# Mutations in a nanobody designed against a DUF1987 protein

The target was a DUF1987 domain-containing protein from Bacteroidota.

Target sequence: MDVLSIKGTSQYPEVLLNKKKGSLEFSGNSLPEDAKGFFEPIIDWINDYIQSPCEQTTISFRMIYYNTPSSKIIFQLLKKFEGIQKNEQSKVLVHWYYADDDIDMREAGGDYSENVKIPFKLIAYKE

Starting nanobody (numbered sequentially, like the target): QVQLQESGGGLVQAGGSLRLSCAASGNISSFLRVGWYRQAPGKEREFVAGIIQDYISYADSVKGRFTISRDNAKNTVYLQMNSLKPEDTAVYYCAAYGRETGKSYWGQGTQVTVSS

Computed backbone of the complex, before any changes:
Amino acid sequence: MDVLSIKGTSQYPEVLLNKKKGSLEFSGNSLPEDAKGFFEPIIDWINDYIQSPCEQTTISFRMIYYNTPSSKIIFQLLKKFEGIQKNEQSKVLVHWYYADDDIDMREAGGDYSENVKIPFKLIAYKE
Amino acid sequence: QVQLQESGGGLVQAGGSLRLSCAASGNISSFLRVGWYRQAPGKEREFVAGIIQDYISYADSVKGRFTISRDNAKNTVYLQMNSLKPEDTAVYYCAAYGRETGKSYWGQGTQVTVSS
Repeated sequence: MDVLSIKGTSQYPEVLLNKKKGSLEFSGNSLPEDAKGFFEPIIDWINDYIQSPCEQTTISFRMIYYNTPSSKIIFQLLKKFEGIQKNEQSKVLVHWYYADDDIDMREAGGDYSENVKIPFKLIAYKE
Repeated sequence: QVQLQESGGGLVQAGGSLRLSCAASGNISSFLRVGWYRQAPGKEREFVAGIIQDYISYADSVKGRFTISRDNAKNTVYLQMNSLKPEDTAVYYCAAYGRETGKSYWGQGTQVTVSS
């Protein structure tokens, strides 16, 4: 099965990863006490995906809040996809959703966009 | 508190089989993830096999030889290890990730030694 699906809780995000679609979706909160433990299988899935990626890869973030360990892991994820875009294995696009009144989340998306060579779309939504 | 206890380790000749068991306190279906890790002397702990809800994954080094399963009625996770090789020699740890706690829980480990 090429799909990894995790229902979110108040502590960790909803996650939907689909190899056939080239689609990764993260939403909700990420503040698990053991962030490395939560994300380990997601990183393993990504490591497998990037060996034979789709022509296009779309990564969507609709985060409400995430802690510093989660922020570092998000950066690590993005660096892996930067690699496959640089090698022309896949065209990677990030959709970064933020509530229109959440300046911190908008700035976080901007900061990631400036530090990885992947196109971002920063997309405001009204709650 | 969640407690995990491994059993079934031992000494086996190369090409042989072992079945590891991990008994969990509480309801095993309440974990987001259950799985097995191993650590050989002088090396870092590495992933072996895991179950996340309905998704099963294996490390490349054990694919086709090892099978992870769980029995909710017995509150137990298993690792069936076939075609064992000397490089499979390690302490094997059961691990689980709490759905509600957001924490990882680890057993104390069971030794597997594969002789050539």

Nothing here was measured; all structures and outcomes are computed predictions.

## Trial 1. p.Tyr97Lys

The starting nanobody served as the first template. Lysine replaced its CDR3 residue Tyr97, which lay against target Tyr12, Gly37 and Phe38 and hydrogen-bonded to the Asp34 backbone. Taken on its own, this mutation appeared to strongly disfavor predicted binding. No reliable complex emerged, plausibly because a flexible, charged chain could not replace a flat ring beside the target's aromatic residues.

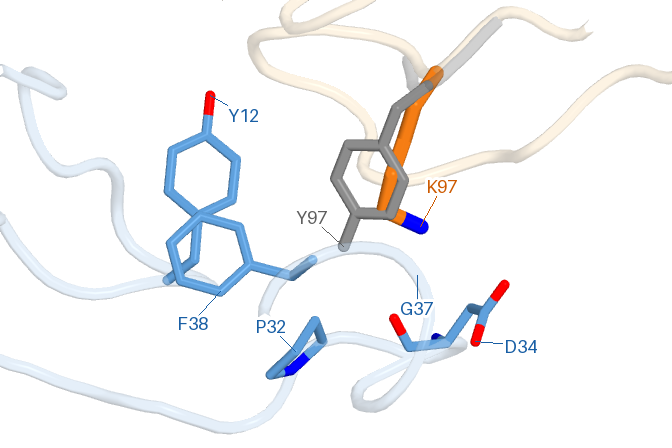
Close-up of p.Tyr97Lys overlaid on the template's pose, with the old side chain gray, the new one orange, and target Tyr12, Asp34, Gly37 and Phe38 blue. The close-ups each come from a single predicted structure, whose polar contacts are dashed; the discussion ignores those that don't recur across predictions.

## Trial 2. p.Ser57Asp

Ser57, in CDR2, had no persistent contact with the target. With aspartate in its place, recognition was predicted to improve, and the variant became the template. Asp57 also lacked a steady partner. Elsewhere, binder Gln53 gained a hydrogen bond to the target's Lys7 backbone, while binder Arg33 and Tyr55 lost their packing against target Pro41 and Trp45, respectively. These mixed changes did not explain the gain.

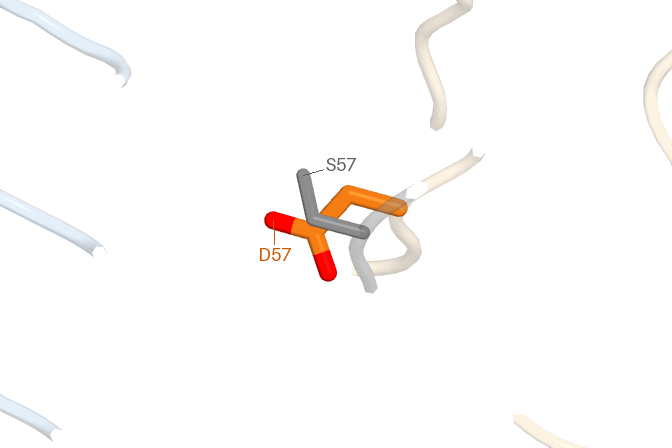
Close-up of p.Ser57Asp, with no target residue near enough to be drawn.

## Trial 3. p.Leu32Phe

Leu32, in CDR1, rested against a hydrophobic patch formed by target Ile6, Tyr12 and Phe38. The phenylalanine variant was assessed as probably a much worse binder and was discarded. It could not be placed on the target with confidence, suggesting that the patch had too little room for a larger, rigid ring.

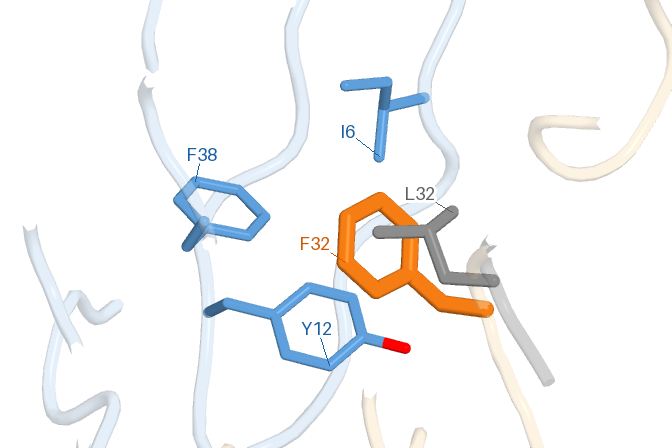
The p.Leu32Phe site with target Ile6, Tyr12 and Phe38.

## Trial 4. p.Gln53Asn

In the template, CDR2 residue Gln53 hydrogen-bonded to the target backbone at Ser5 and Lys7. By itself, shortening it to asparagine was predicted to favor binding greatly, and the mutation was carried forward with p.Ser57Asp. Asn53 only grazed Ser5, but binder Arg33 and Tyr55 regained their packing against target Pro41 and Trp45. The shorter amide may have let the surrounding surface settle closer, outweighing the lost hydrogen bonds.

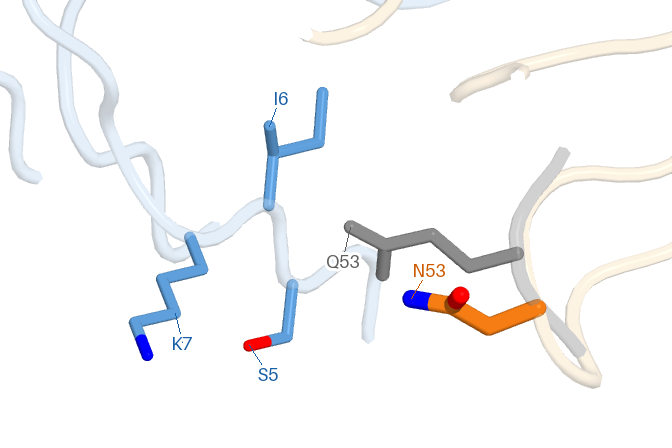
The p.Gln53Asn site with target Ser5, Ile6 and Lys7.

## Trial 5. p.Glu100Thr

Glu100, in CDR3, made only marginal contact with target Gln11. Were threonine substituted, recognition was expected to deteriorate, so the template kept glutamate. Thr100 formed a hydrogen bond to Gln11 through its backbone, which did not account for the decline. A β-branched residue may have suited the loop's shape less well.

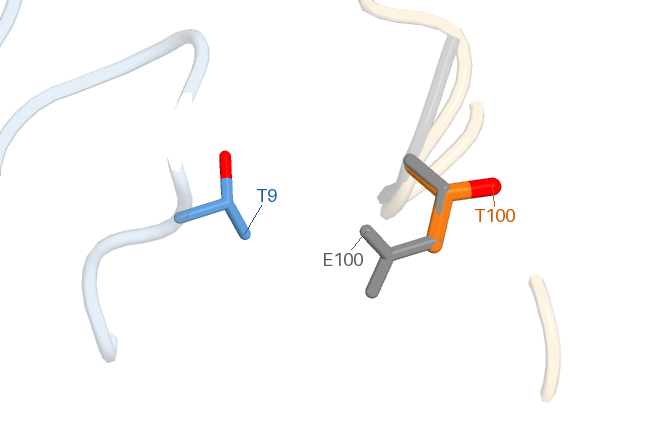
View of p.Glu100Thr beside target Thr9.

## Trial 6. p.Tyr97Glu

Binder Tyr97 now contacted target Tyr12, Asp34, Gly37 and Phe38, retaining its hydrogen bond to the Asp34 backbone. Glutamate here gave what was predicted to be a far poorer binder, and it was not retained. No dependable binding mode was found. As with lysine, loss of the ring was a likely cause, perhaps compounded by placing an acid near Asp34.

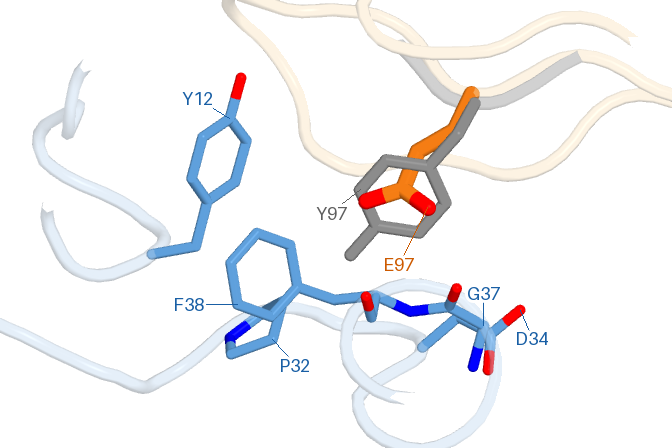
Overlay of p.Tyr97Glu on the template's pose, with target Tyr12, Asp34, Gly37 and Phe38.

## Trial 7. p.Gly102Ser

Gly102, in CDR3, paired its backbone with that of target Glu33 and Asp34 through hydrogen bonds. Considered alone, the change to serine appeared to favor modelled binding, and it entered the template. Ser102 preserved the pairing, added hydrogen bonds to target Gln11 and the Glu33 backbone, and nestled against Gln11, Tyr12 and Pro32. Binder Asn53 also gained a hydrogen bond to the target's Ser5 backbone. The small polar side chain probably filled space between two target loops without disturbing the main chain.

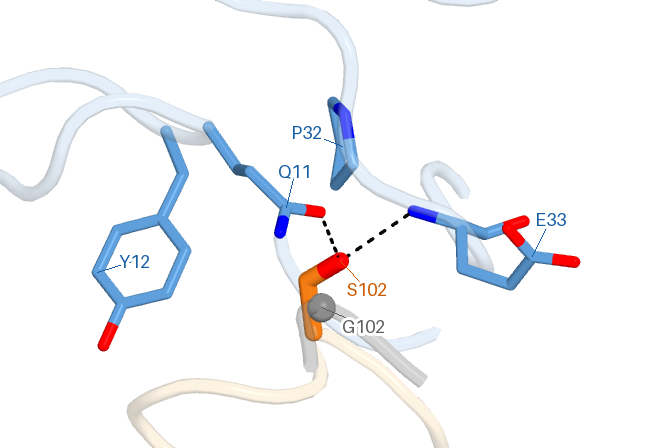
The p.Gly102Ser site with target Gln11, Tyr12, Pro32 and Glu33.

## Trial 8. p.Arg99Met

Arg99, in CDR3, hydrogen-bonded through its backbone to target Tyr12. On replacement with methionine, recognition was predicted to deteriorate sharply, and arginine was kept. The variant's position on the target was uncertain. Since methionine offers the same backbone groups, the original contact did not explain the loss.

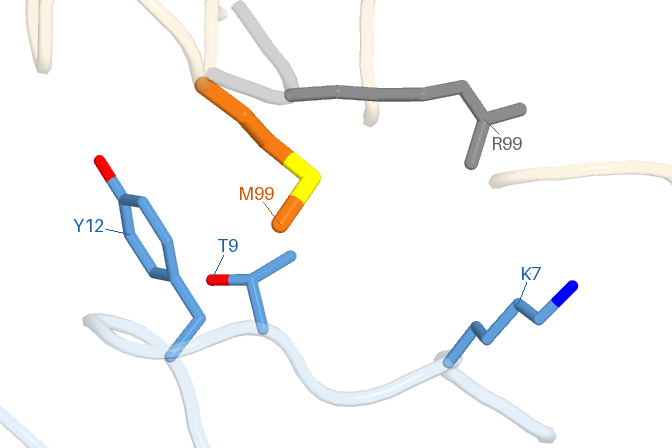
View of p.Arg99Met with target Lys7, Thr9 and Tyr12.

## Trial 9. p.Tyr97Arg

Arginine replaced binder Tyr97, which sat against target Tyr12, Asp34, Gly37 and Phe38. The prediction marked this as a much weaker binder, leaving the template unchanged. No credible complex was obtained. Although arginine has a planar end group and can donate hydrogen bonds, it fared like lysine and glutamate, pointing to a need for an uncharged ring.

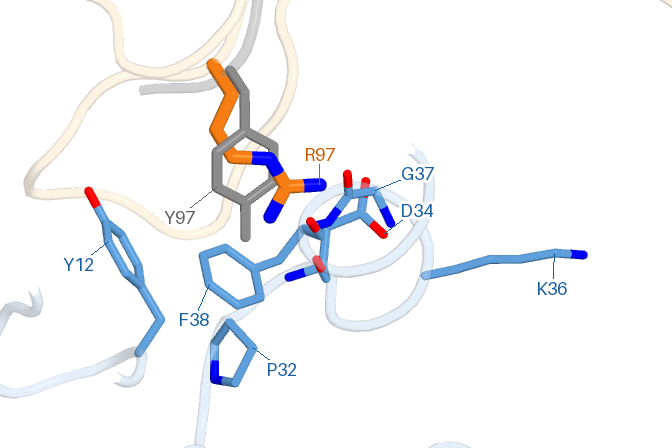
Overlay of p.Tyr97Arg on the template's pose, with target Tyr12, Asp34, Lys36, Gly37 and Phe38.

## Trial 10. p.Tyr55Val

Tyr55, in CDR2, leaned on target Met1, Leu4 and Trp45. In isolation, the change to valine was predicted to disfavor binding, and it was dropped. Val55 reached only Met1. Binder Asp57 gained contact with Met1 too and no longer lay near the like-charged target Asp44, but this apparently did not compensate for losing the ring's contact with Leu4 and Trp45.

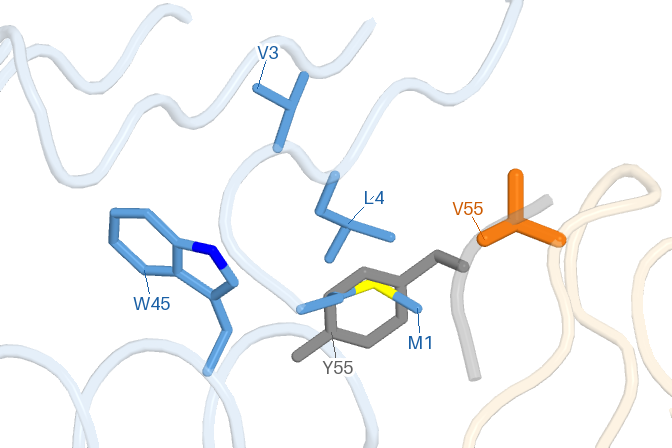
The p.Tyr55Val site with target Met1, Val3, Leu4 and Trp45.

## Trial 11. p.Thr101Gln

Thr101, in CDR3, lightly brushed target Gln11 and Glu33. With glutamine there, recognition was expected to decline steeply, so threonine remained. The variant yielded no well-defined complex. Such faint contacts could not explain so large an effect, and threonine may instead have helped to shape the loop.

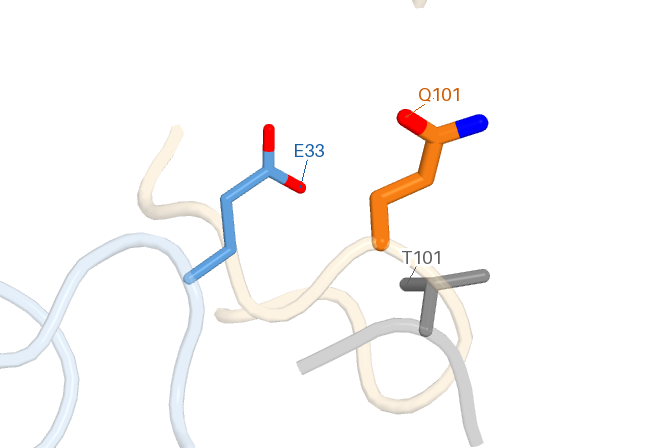
View of p.Thr101Gln beside target Glu33.

## Trial 12. p.Ile52Thr

Ile52, in CDR2, made nonpolar contact with Leu4 on a target strand and Pro41 on a helix. The threonine variant was computed to be a far worse binder and was set aside. Its placement was unreliable. Threonine keeps the β-branch but is smaller and more polar, so hydrophobic bulk was probably what this site required.

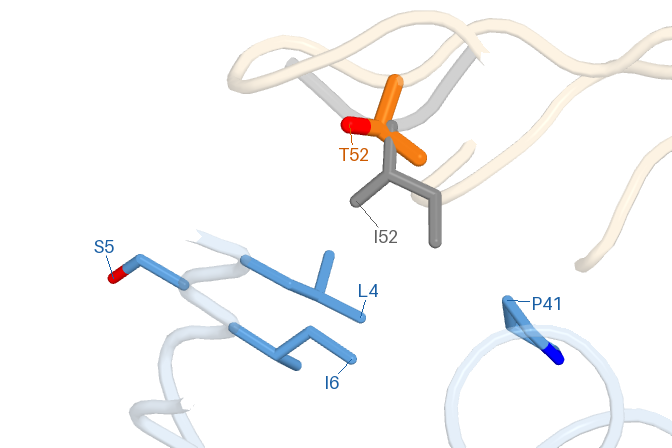
Overlay of p.Ile52Thr on the template's pose, with target Leu4, Ser5, Ile6 and Pro41.

## Trial 13. p.Arg33Gln

Arg33, in CDR1, formed a salt bridge with target Glu40, hydrogen-bonded to the Gly37 backbone and lay against Pro41. On its own, mutation to glutamine appeared highly unfavorable to predicted binding and was not adopted. No trustworthy arrangement of the complex resulted. Being shorter and neutral, glutamine could not supply the salt bridge and probably lacked the reach to engage this helix.

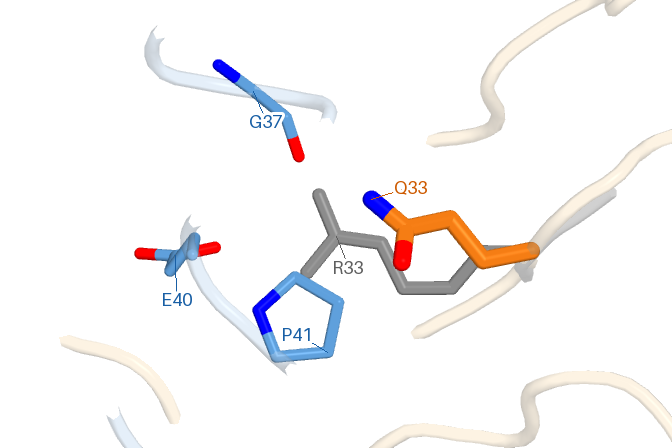
Overlay of p.Arg33Gln on the template's pose, with target Gly37, Glu40 and Pro41.

## Trial 14. p.Thr101Asn

Binder Thr101, in glancing contact with target Gln11 and Glu33, was changed to asparagine. Recognition was predicted to weaken, though less than with glutamine, and the template stood. Asn101 retained only a faint contact with Glu33. That both amides did worse was consistent with a role for threonine in loop conformation, although the contacts did not establish one.

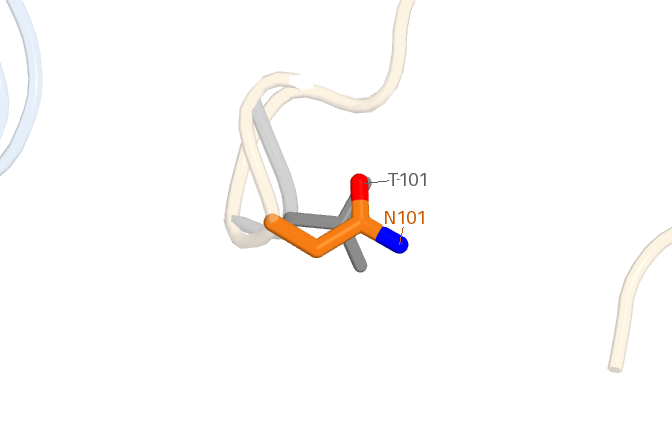
Close-up of p.Thr101Asn, with no target residue close enough to appear.

## Trial 15. p.Leu32Ile

Binder Leu32, seated against target Ile6, Tyr12 and Phe38, was exchanged for its isomer isoleucine. The modelled result was a poorer binder, and leucine stayed. Ile32 still met Tyr12 and Phe38 but lost Ile6. Together with the phenylalanine result, this suggested that the patch selected for shape as well as hydrophobicity.

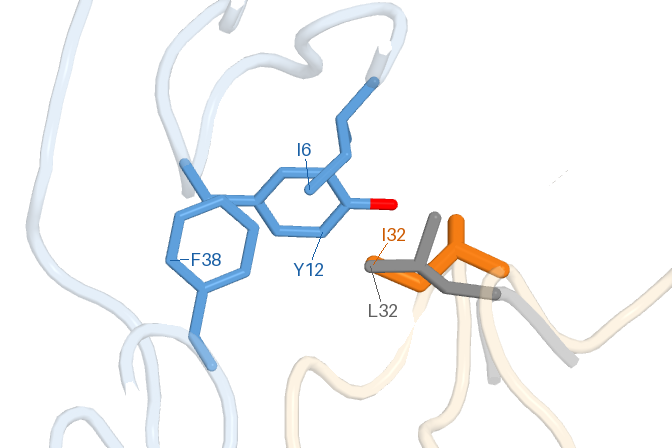
The p.Leu32Ile site with target Ile6, Tyr12 and Phe38.

## Trial 16. p.Arg99His

Histidine replaced binder Arg99, whose main chain hydrogen-bonded to target Tyr12. Taken alone, the mutation was predicted to disfavor binding heavily and was rejected. The binding geometry was left unresolved. A shorter, mostly neutral side chain seemed unable to stand in for arginine, for reasons the contacts did not reveal.

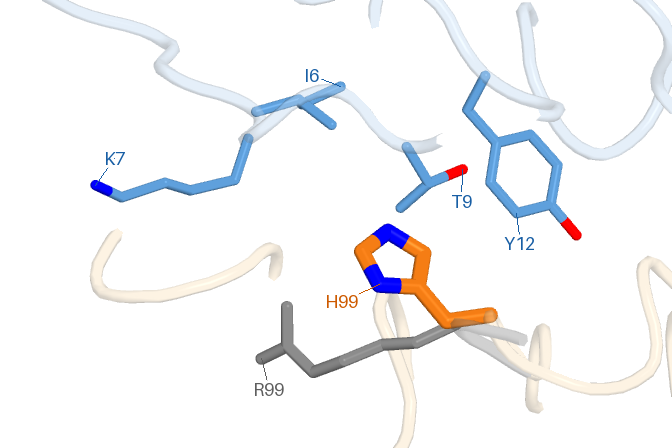
View of p.Arg99His with target Ile6, Lys7, Thr9 and Tyr12.

## Trial 17. p.Arg99Ile

Binder Arg99, with its backbone link to target Tyr12, was next changed to isoleucine. Recognition was expected to worsen greatly, and the mutation was not carried forward. No convincing complex was modelled. β-Branching was unlikely to be the whole cause, because unbranched methionine had fared similarly.

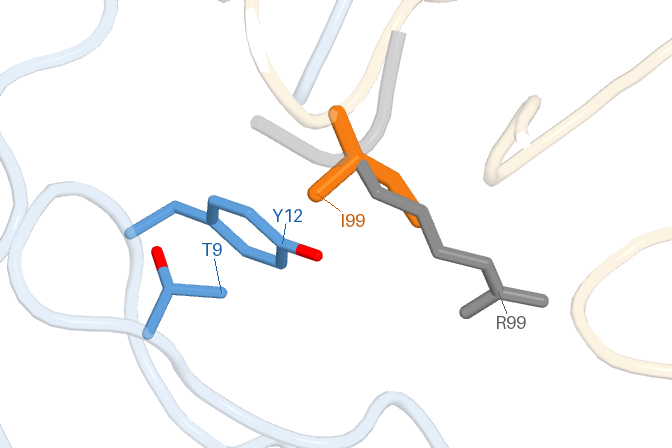
View of p.Arg99Ile with target Thr9 and Tyr12.

## Trial 18. p.Arg99Phe

Phenylalanine was introduced at binder Arg99, whose backbone engaged target Tyr12. The variant was predicted to be a much poorer binder, and the template was retained. It too could not be positioned reliably. The four replacements together suggested that arginine's charge or guanidinium group mattered, perhaps in organizing CDR3.

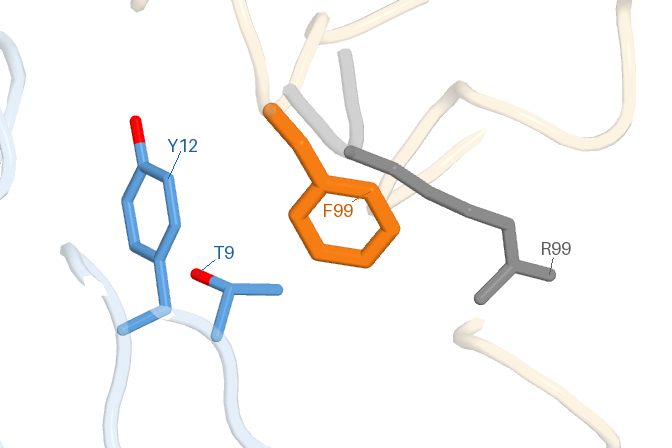
View of p.Arg99Phe with target Thr9 and Tyr12.

## Final design and target preferences

The best design carried p.Gln53Asn + p.Ser57Asp + p.Gly102Ser. It was predicted to bind far better than the starting nanobody, and its interface was modelled with confidence.

Final sequence: QVQLQESGGGLVQAGGSLRLSCAASGNISSFLRVGWYRQAPGKEREFVAGIINDYIDYADSVKGRFTISRDNAKNTVYLQMNSLKPEDTAVYYCAAYGRETSKSYWGQGTQVTVSS

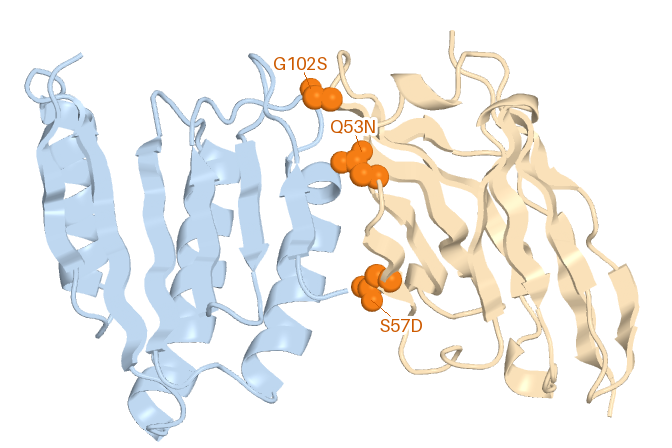
The whole final complex, with the target pale blue, the binder pale orange and the side chains that differ from the start as orange spheres.

The predictions favored closely fitted nonpolar and aromatic side chains on the binder: Leu32 against target Ile6, Tyr12 and Phe38; Tyr97 against Tyr12, Gly37 and Phe38; Ile52 against Leu4 and Pro41; and Tyr55 reaching Leu4 and Trp45. They also favored a long, positive side chain at binder position 33 to pair with target Glu40. Binder Tyr37, Lys103 and Ser104 contacted target Glu40, Glu33 and Asp34, respectively, but were not varied.

Around this core, the predicted gains came from small polar residues: a shorter amide at 53, a serine at 102 that added contacts while preserving backbone pairing, and an aspartate at 57, whose benefit remained unexplained. Binder Arg99, Glu100 and Thr101 were preferred to every replacement tried, despite little side-chain contact with the target. The predictions argued against a charged residue in place of the ring at 97, a larger or differently branched residue at 32, smaller residues at 52 and 55, and loss of arginine at 33 or 99.